Student: The target is a cytoplasmic protein from an unclassified Fibrobacter, possibly just one domain of it: MTILLYMNFDELHKLSFKNRGVLSTATQCGCFYCKRLFAPSEITEWTDDGEETALCPYCSIDSVIPNLDNTLNAELLETMNQKFF

The starting binder is a nanobody: QVQLVESGGGLVQAGGSLRLSCAASRSHLIGYTVGWYRQAPGKQRELVADIESKGETDYADSVKGRFTIARDNAKNTAYLQMNSLKPEDTAVYYCNAQRPYREGLDLWGQGTQVTVSS

A model of the two together, with the target as the first chain:
Amino acid sequence: MTILLYMNFDELHKLSFKNRGVLSTATQCGCFYCKRLFAPSEITEWTDDGEETALCPYCSIDSVIPNLDNTLNAELLETMNQKFF
Amino acid sequence: QVQLVESGGGLVQAGGSLRLSCAASRSHLIGYTVGWYRQAPGKQRELVADIESKGETDYADSVKGRFTIARDNAKNTAYLQMNSLKPEDTAVYYCNAQRPYREGLDLWGQGTQVTVSS
């Protein structure tokens, strides 16, 4: 059992900010604006001071979160989209 | 690095209109609440209007019915339509953008002067 199973949506939103480090160790991520899942290797543009925040390679919005503990899926992205957009 | 750029300020007679624009460069406004603030000489900066990512708007009492805020996410731009301008609207107007869970990391423009002559 991992602590990450209990992260709430606000904590997941925080993972969209300054997330280069977390994304470097993830094998999957997703954007909660356009709701696409993709590999972190597809990320080519970064924003923020120091370029530490990913931009979605499909919609360019800084709403990319990593898949932690296999909890990321289309349903989670849809729920986060409805909550924050 | 310049993140927000205001335009549309200037000199106008009382009763006139101006439209301010705020364009984002090297950032996207989707997901942000965009606001206009103003500061007159010797006064504190005050919120004039803001518009949430979902389109909900809020206005200062002093401008309700005269000013309209709007956004065009496709053009990465927000607008403030200012009608029925009064001399007390004279100020430097600043664009601001805020996002949840990024406290203290607001984006600010450099400001545009609006001067309303009587």

Where do they meet?

Tutor: All the structures and outcomes here are computed predictions, not measurements. Numbering runs sequentially along each chain. In the binder's CDR1, His28 rests on target Ser60 and Ile61, and Ile30 on target Tyr33, Ile61 and Phe85. CDR2's Lys54 also meets that Phe85. Binder Tyr32, Arg99 and Arg102 converge on target Asp62, in a loop. From CDR3, Tyr101 lies against the target's helical Asp10, His13, Lys14 and Phe84, and Leu105 against target Phe17. This design is our reference until one betters it.

Student: Is the R102Y design a stronger binder than the reference, or a weaker one?

Tutor: A weaker one, by prediction. Binder Arg102 lies on target Phe17 and holds target Asp62 through a salt bridge and a hydrogen bond to its backbone. With tyrosine, no reliable pose emerges, plausibly because the positive charge is gone.

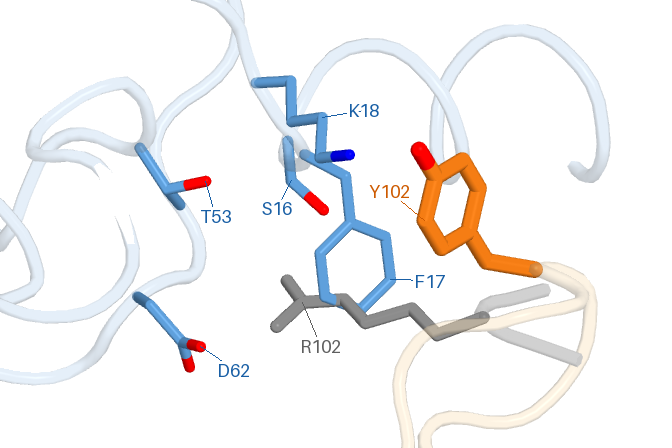
R102Y near target Phe17 and Asp62, with the old side chain gray, the new one orange and target residues blue. The close-ups each come from a single predicted structure, whose polar contacts are dashed; some don't hold up in repeat predictions, and the text doesn't count them.

Student: Can Y32F with R99H be regarded as beneficial?

Tutor: No, the pair is predicted to be detrimental. Binder Tyr32 hydrogen-bonds to target Asp62, while Arg99 pairs with that acid and bonds to its backbone and to target Ser63. Phenylalanine lacks the hydroxyl, and histidine is shorter and mostly neutral. Either could explain why the binder's placement becomes uncertain.

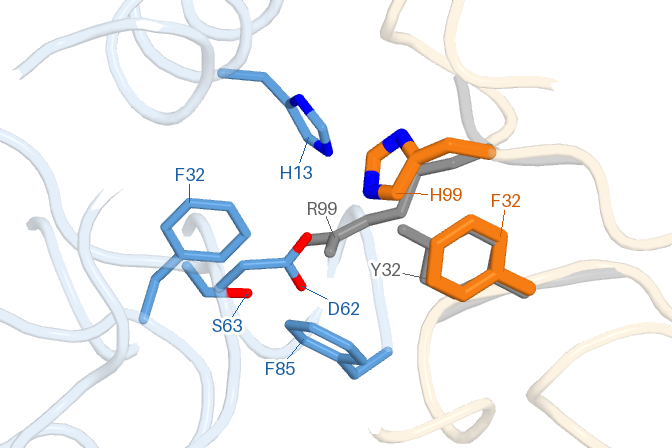
R99H and Y32F laid onto the reference pose, near target His13, Asp62 and Ser63.

Student: How do G31Y and P100A affect affinity?

Tutor: Predicted affinity decreases. Binder Gly31 only grazes target Phe85, as Pro100 does target His13, so lost contacts hardly explain the lack of a dependable pose. Glycine and proline both influence backbone shape, and the loops may rely on that.

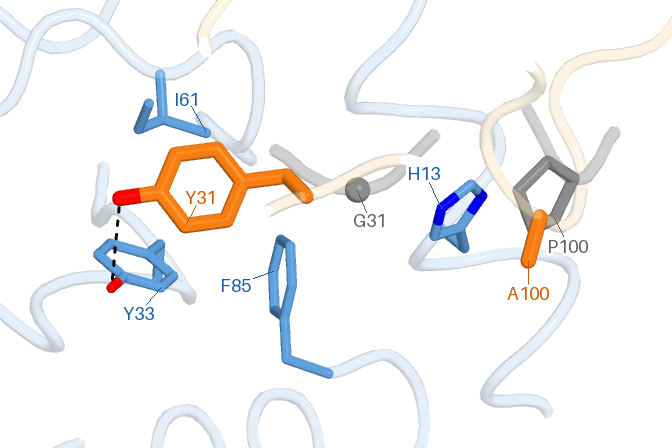
G31Y and P100A with target His13, Tyr33, Ile61 and Phe85.

Student: What is the expected outcome of I30F with P100G?

Tutor: Probably diminished binding. Binder Ile30 nestles against target Tyr33, Ile61 and Phe85, but this design cannot be placed confidently. The ring may be too bulky for that hydrophobic patch, or glycine may loosen CDR3.

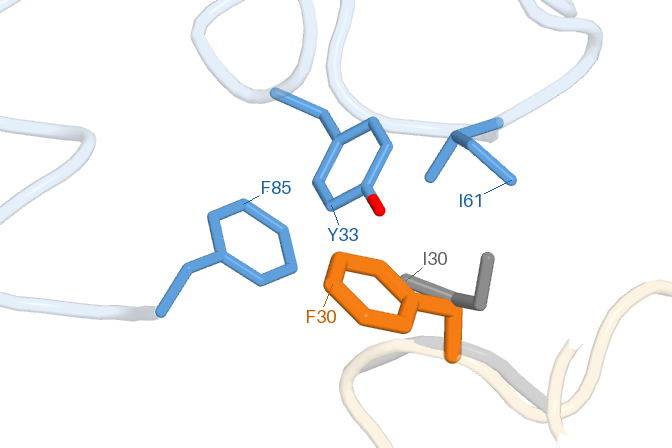
I30F laid onto the reference pose, beside target Tyr33, Ile61 and Phe85.

Student: Tell me whether R99N with Y101E affects binding.

Tutor: It seems to: modelled binding weakens, with no trustworthy pose. Asparagine cannot reproduce binder Arg99's salt bridge to target Asp62. Glutamate would bring negative charge to where binder Tyr101 hydrogen-bonds to target Asp10. Either may be responsible.

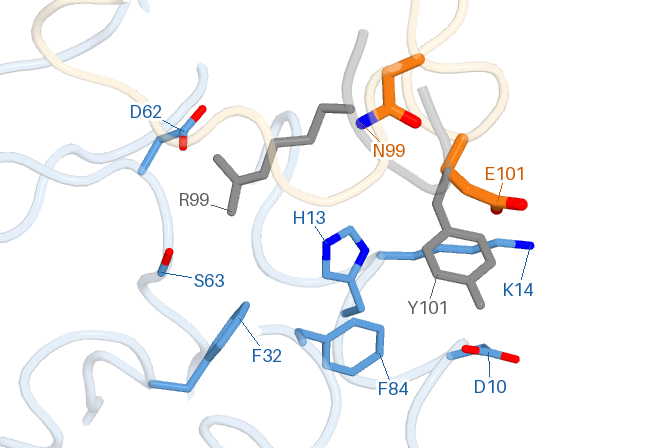
Y101E and R99N with target Asp10, His13, Lys14 and Asp62.

Student: Do Y101F and L105T make a stronger binder or a weaker one?

Tutor: A stronger one in the prediction, and this becomes the reference. Binder Phe101 gives up the hydrogen bond to target Asp10 but still lies against it and target His13, Lys14 and Phe84, suggesting the ring matters more than the hydroxyl. Thr105 keeps contact with target Phe17. Elsewhere, binder His28 leaves target Ser60, and Tyr32 loses its bond to target Asp62. Neither substitution can take sole credit.

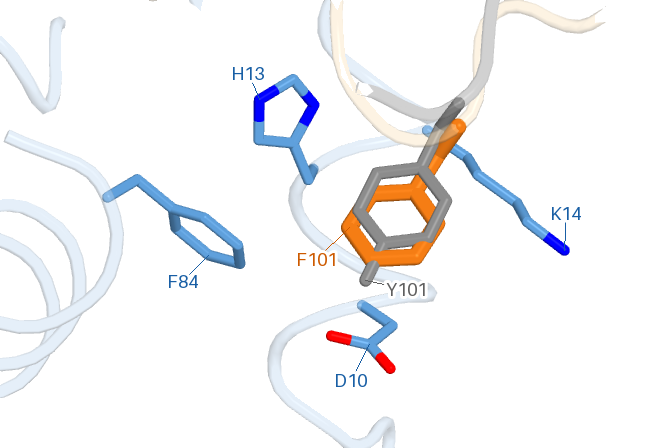
Y101F among target Asp10, His13, Lys14 and Phe84.

Student: Is H28L with F101H beneficial?

Tutor: No, it is computed to be detrimental. Binder Leu28 keeps target Ile61 and adds Asp62, to which binder Tyr32 bonds again. However, His101 retains only target His13, losing Asp10, Lys14 and Phe84. The smaller, more polar ring may cover this surface less well.

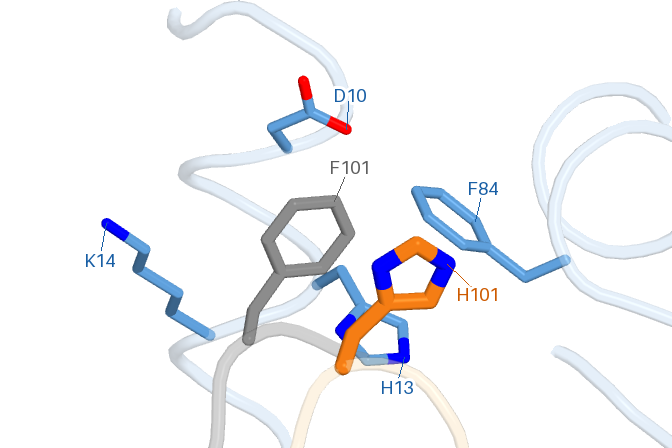
F101H among target Asp10, His13, Lys14 and Phe84.

Student: Evaluate the effect of I30R with F101Y on affinity.

Tutor: Predicted affinity decreases. The pose shifts, and of their former partners, binder Arg30 keeps only target Tyr33, and Tyr101 only target Phe84. Binder Arg99 gains target Phe85 but loses its bond to Ser63. Since tyrosine fits in the starting design, I suspect the charge on the hydrophobic patch, though it is not isolated.

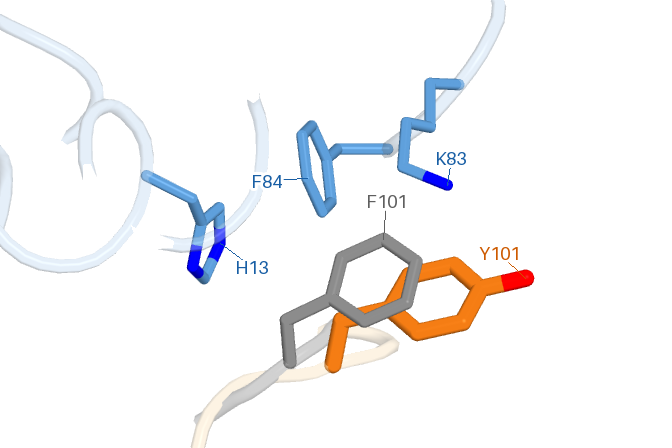
F101Y near target His13, Lys83 and Phe84, with the old binder laid onto the new pose.

Student: What should we expect from R102L?

Tutor: Probably diminished binding, the prediction says. In the reference, binder Arg102 hydrogen-bonds to target Ser16 as well as holding Asp62. Leucine lies against target His13, Lys14 and Phe17 without those polar links, and binder Phe101 loses target Asp10 and His13. Gains elsewhere, including a salt bridge from binder Arg26 to target Asp48, apparently cannot compensate.

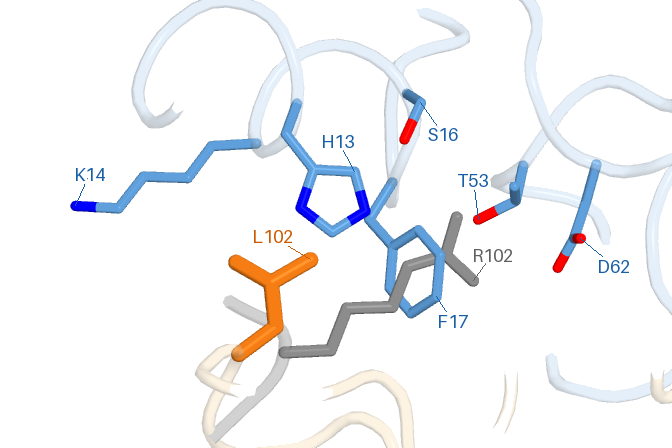
R102L with target His13, Lys14, Ser16, Phe17 and Asp62.

Student: Does T105A affect binding?

Tutor: It seems to: predicted binding improves, making this the reference. Binder Ala105 still touches target Phe17. Meanwhile, binder His28 regains target Ser60, and Tyr32 and Arg99 gain hydrogen bonds to target Asp62 and His13, respectively. A smaller side chain may let the loops settle more snugly.

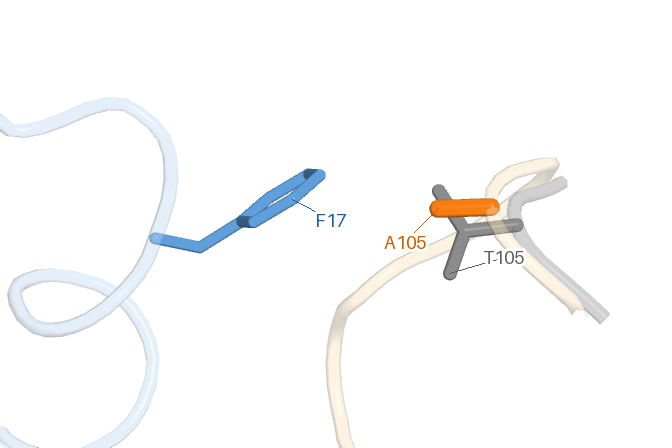
T105A beside target Phe17.

Student: Is the R26K design stronger or weaker?

Tutor: Neither; it is predicted to bind about equally, so Arg26 stays. This CDR1 arginine pairs with target Asp48. Lysine reaches target Glu45, Asp48, Glu51, Leu55 and the Trp46 backbone, while binder Lys54 loses a bond to target Lys83's backbone. Perhaps either positive charge suffices at this acidic patch.

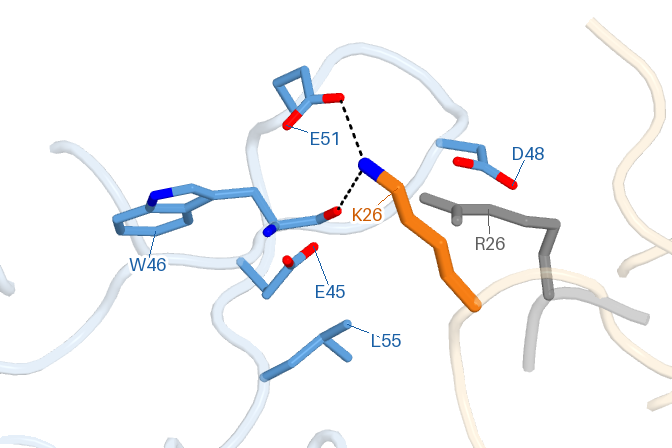
R26K with target Glu45, Trp46, Asp48, Glu51 and Leu55.

Student: Can R99N alone be considered beneficial?

Tutor: No, it is predicted to be severely detrimental. Binder Arg99 forms a salt bridge with target Asp62 and hydrogen-bonds to that residue's backbone and to target His13 and Ser63. Asparagine merely brushes His13. This single substitution suggests that arginine's reach and charge are central.

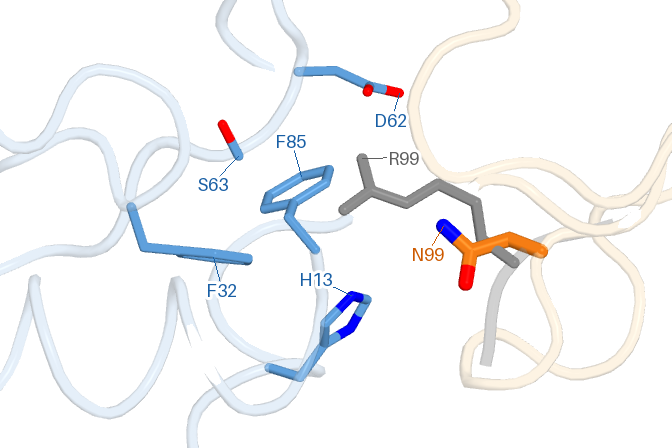
R99N near target His13, Asp62 and Ser63.

Student: What do H28L and I30W do to affinity?

Tutor: Computed affinity falls sharply. Binder His28 and Ile30 both lean on target Ile61 and its surroundings, whereas the new design has no dependable pose. Tryptophan may overcrowd the patch, although leucine could contribute.

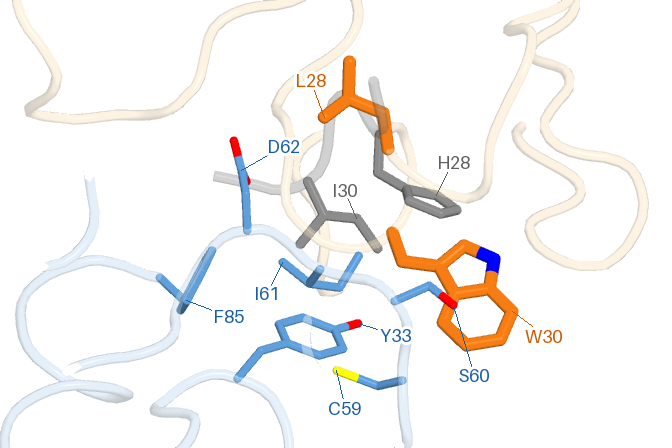
I30W and H28L near target Tyr33, Ser60, Ile61 and Phe85.

Student: What is the expected outcome of I30R with A105M?

Tutor: Probably much diminished binding, with the modelled placement uncertain. Arginine brings charge to where binder Ile30 meets target Tyr33, Ile61 and Phe85. Methionine adds bulk where Ala105 meets target Phe17. Both are plausible liabilities.

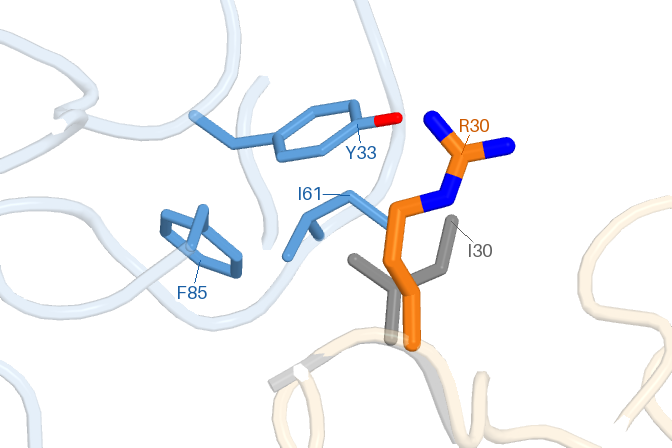
I30R laid onto the reference pose, beside target Tyr33, Ile61 and Phe85.

Student: Tell me whether R26N with P100N affects binding.

Tutor: It seems to: predicted binding weakens greatly. Binder Asn26 loses the salt bridge to target Asp48 and only skims Leu55. Asn100, like the proline, scarcely reaches target His13. Binder Lys54 also lets go of target Lys83 and Phe85, and Arg99 loses its bond to target His13. Lost charge, lost loop rigidity or both may account for it.

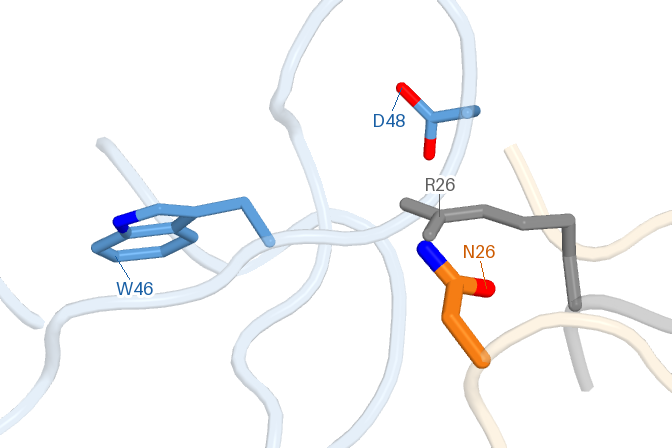
R26N near target Trp46 and Asp48.

Student: Does F101D give a stronger binder or a weaker one?

Tutor: A far weaker one, as modelled. Binder Asp101 still touches target Asp10 and Lys14, but loses His13 and Phe84 and puts its negative charge beside that of Asp10. Repulsion and the missing ring likely outweigh the new contacts that binder Arg99 and Pro100 make with target His13.

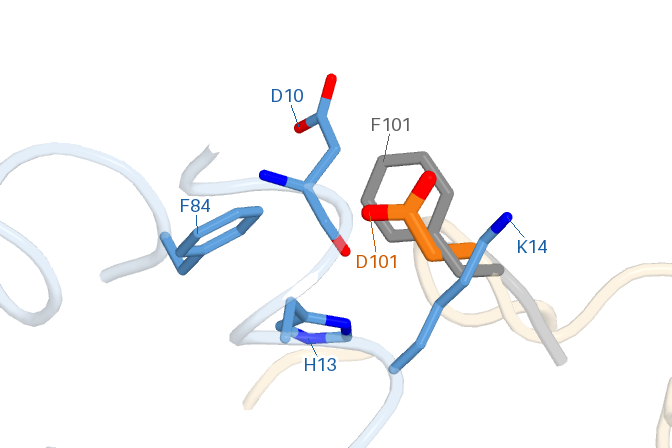
F101D among target Asp10, His13, Lys14 and Phe84.

Student: Is I30L with R99G beneficial?

Tutor: No, it is predicted to be highly detrimental, and no reliable pose emerges. Glycine removes the side chain linking binder position 99 to target His13, Asp62 and Ser63. Given R99N, that could suffice, so leucine's fit against target Tyr33, Ile61 and Phe85 remains unknown.

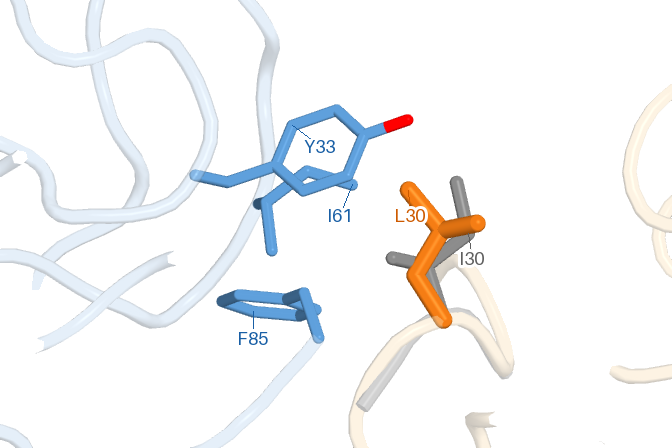
I30L laid onto the reference pose, beside target Tyr33, Ile61 and Phe85.

Student: Evaluate the effect of S53Y with G55N on affinity.

Tutor: Predicted affinity increases, and both join the reference. In CDR2, Ser53 only grazes target Phe84 and Phe85, whereas Tyr53 rests against Phe84. Position 55 makes no lasting contact before or after. Binder Arg99 and Pro100 close onto target His13, with Pro100's backbone hydrogen-bonding to it, while Lys54 leaves target Phe85. Aromatic packing is a tempting explanation, but Asn55 could act indirectly.

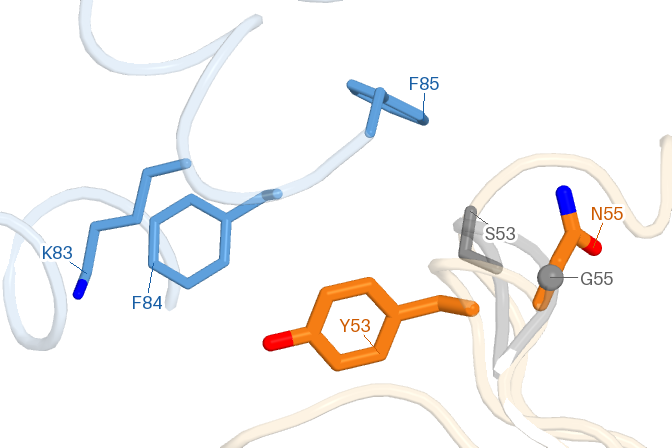
S53Y and G55N with target Lys83, Phe84 and Phe85.

Student: Which design is best overall?

Tutor: The one carrying S53Y, G55N, Y101F and L105A, predicted to bind far better than the start, with a confidently modelled interface: QVQLVESGGGLVQAGGSLRLSCAASRSHLIGYTVGWYRQAPGKQRELVADIEYKNETDYADSVKGRFTIARDNAKNTAYLQMNSLKPEDTAVYYCNAQRPFREGADLWGQGTQVTVSS

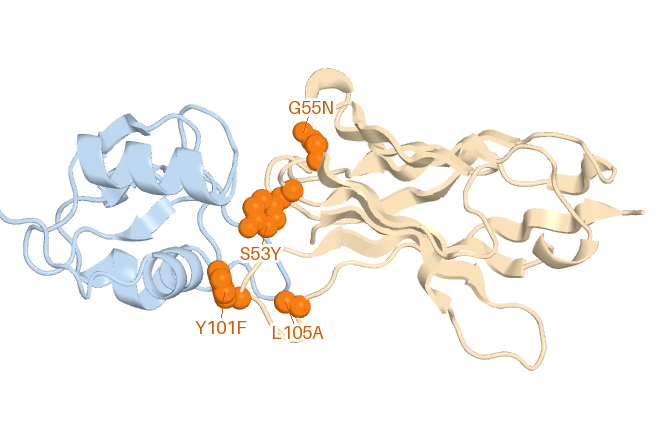
The final complex, with the target pale blue, the binder pale orange and side chains differing from the start as orange spheres.

Student: What does this target want from a binder?

Tutor: The predictions favor binder Arg99 and Arg102 around target Asp62, supported by Tyr32's hydroxyl. Around that polar core, they favor hydrophobic packing: Ile30 against target Tyr33, Ile61 and Phe85, Phe101 against the target's helices, a small Ala105 by target Phe17, and possibly Tyr53 on target Phe84. Binder position 26 suits arginine or lysine, facing the acidic patch around target Asp48 and Glu51.

They argue against shorter, neutral replacements for Arg99 or Arg102, and against acid at position 101. Less certainly, because those substitutions come in pairs, they discourage charge or bulk at position 30 and replacing binder His28, Gly31 or Pro100.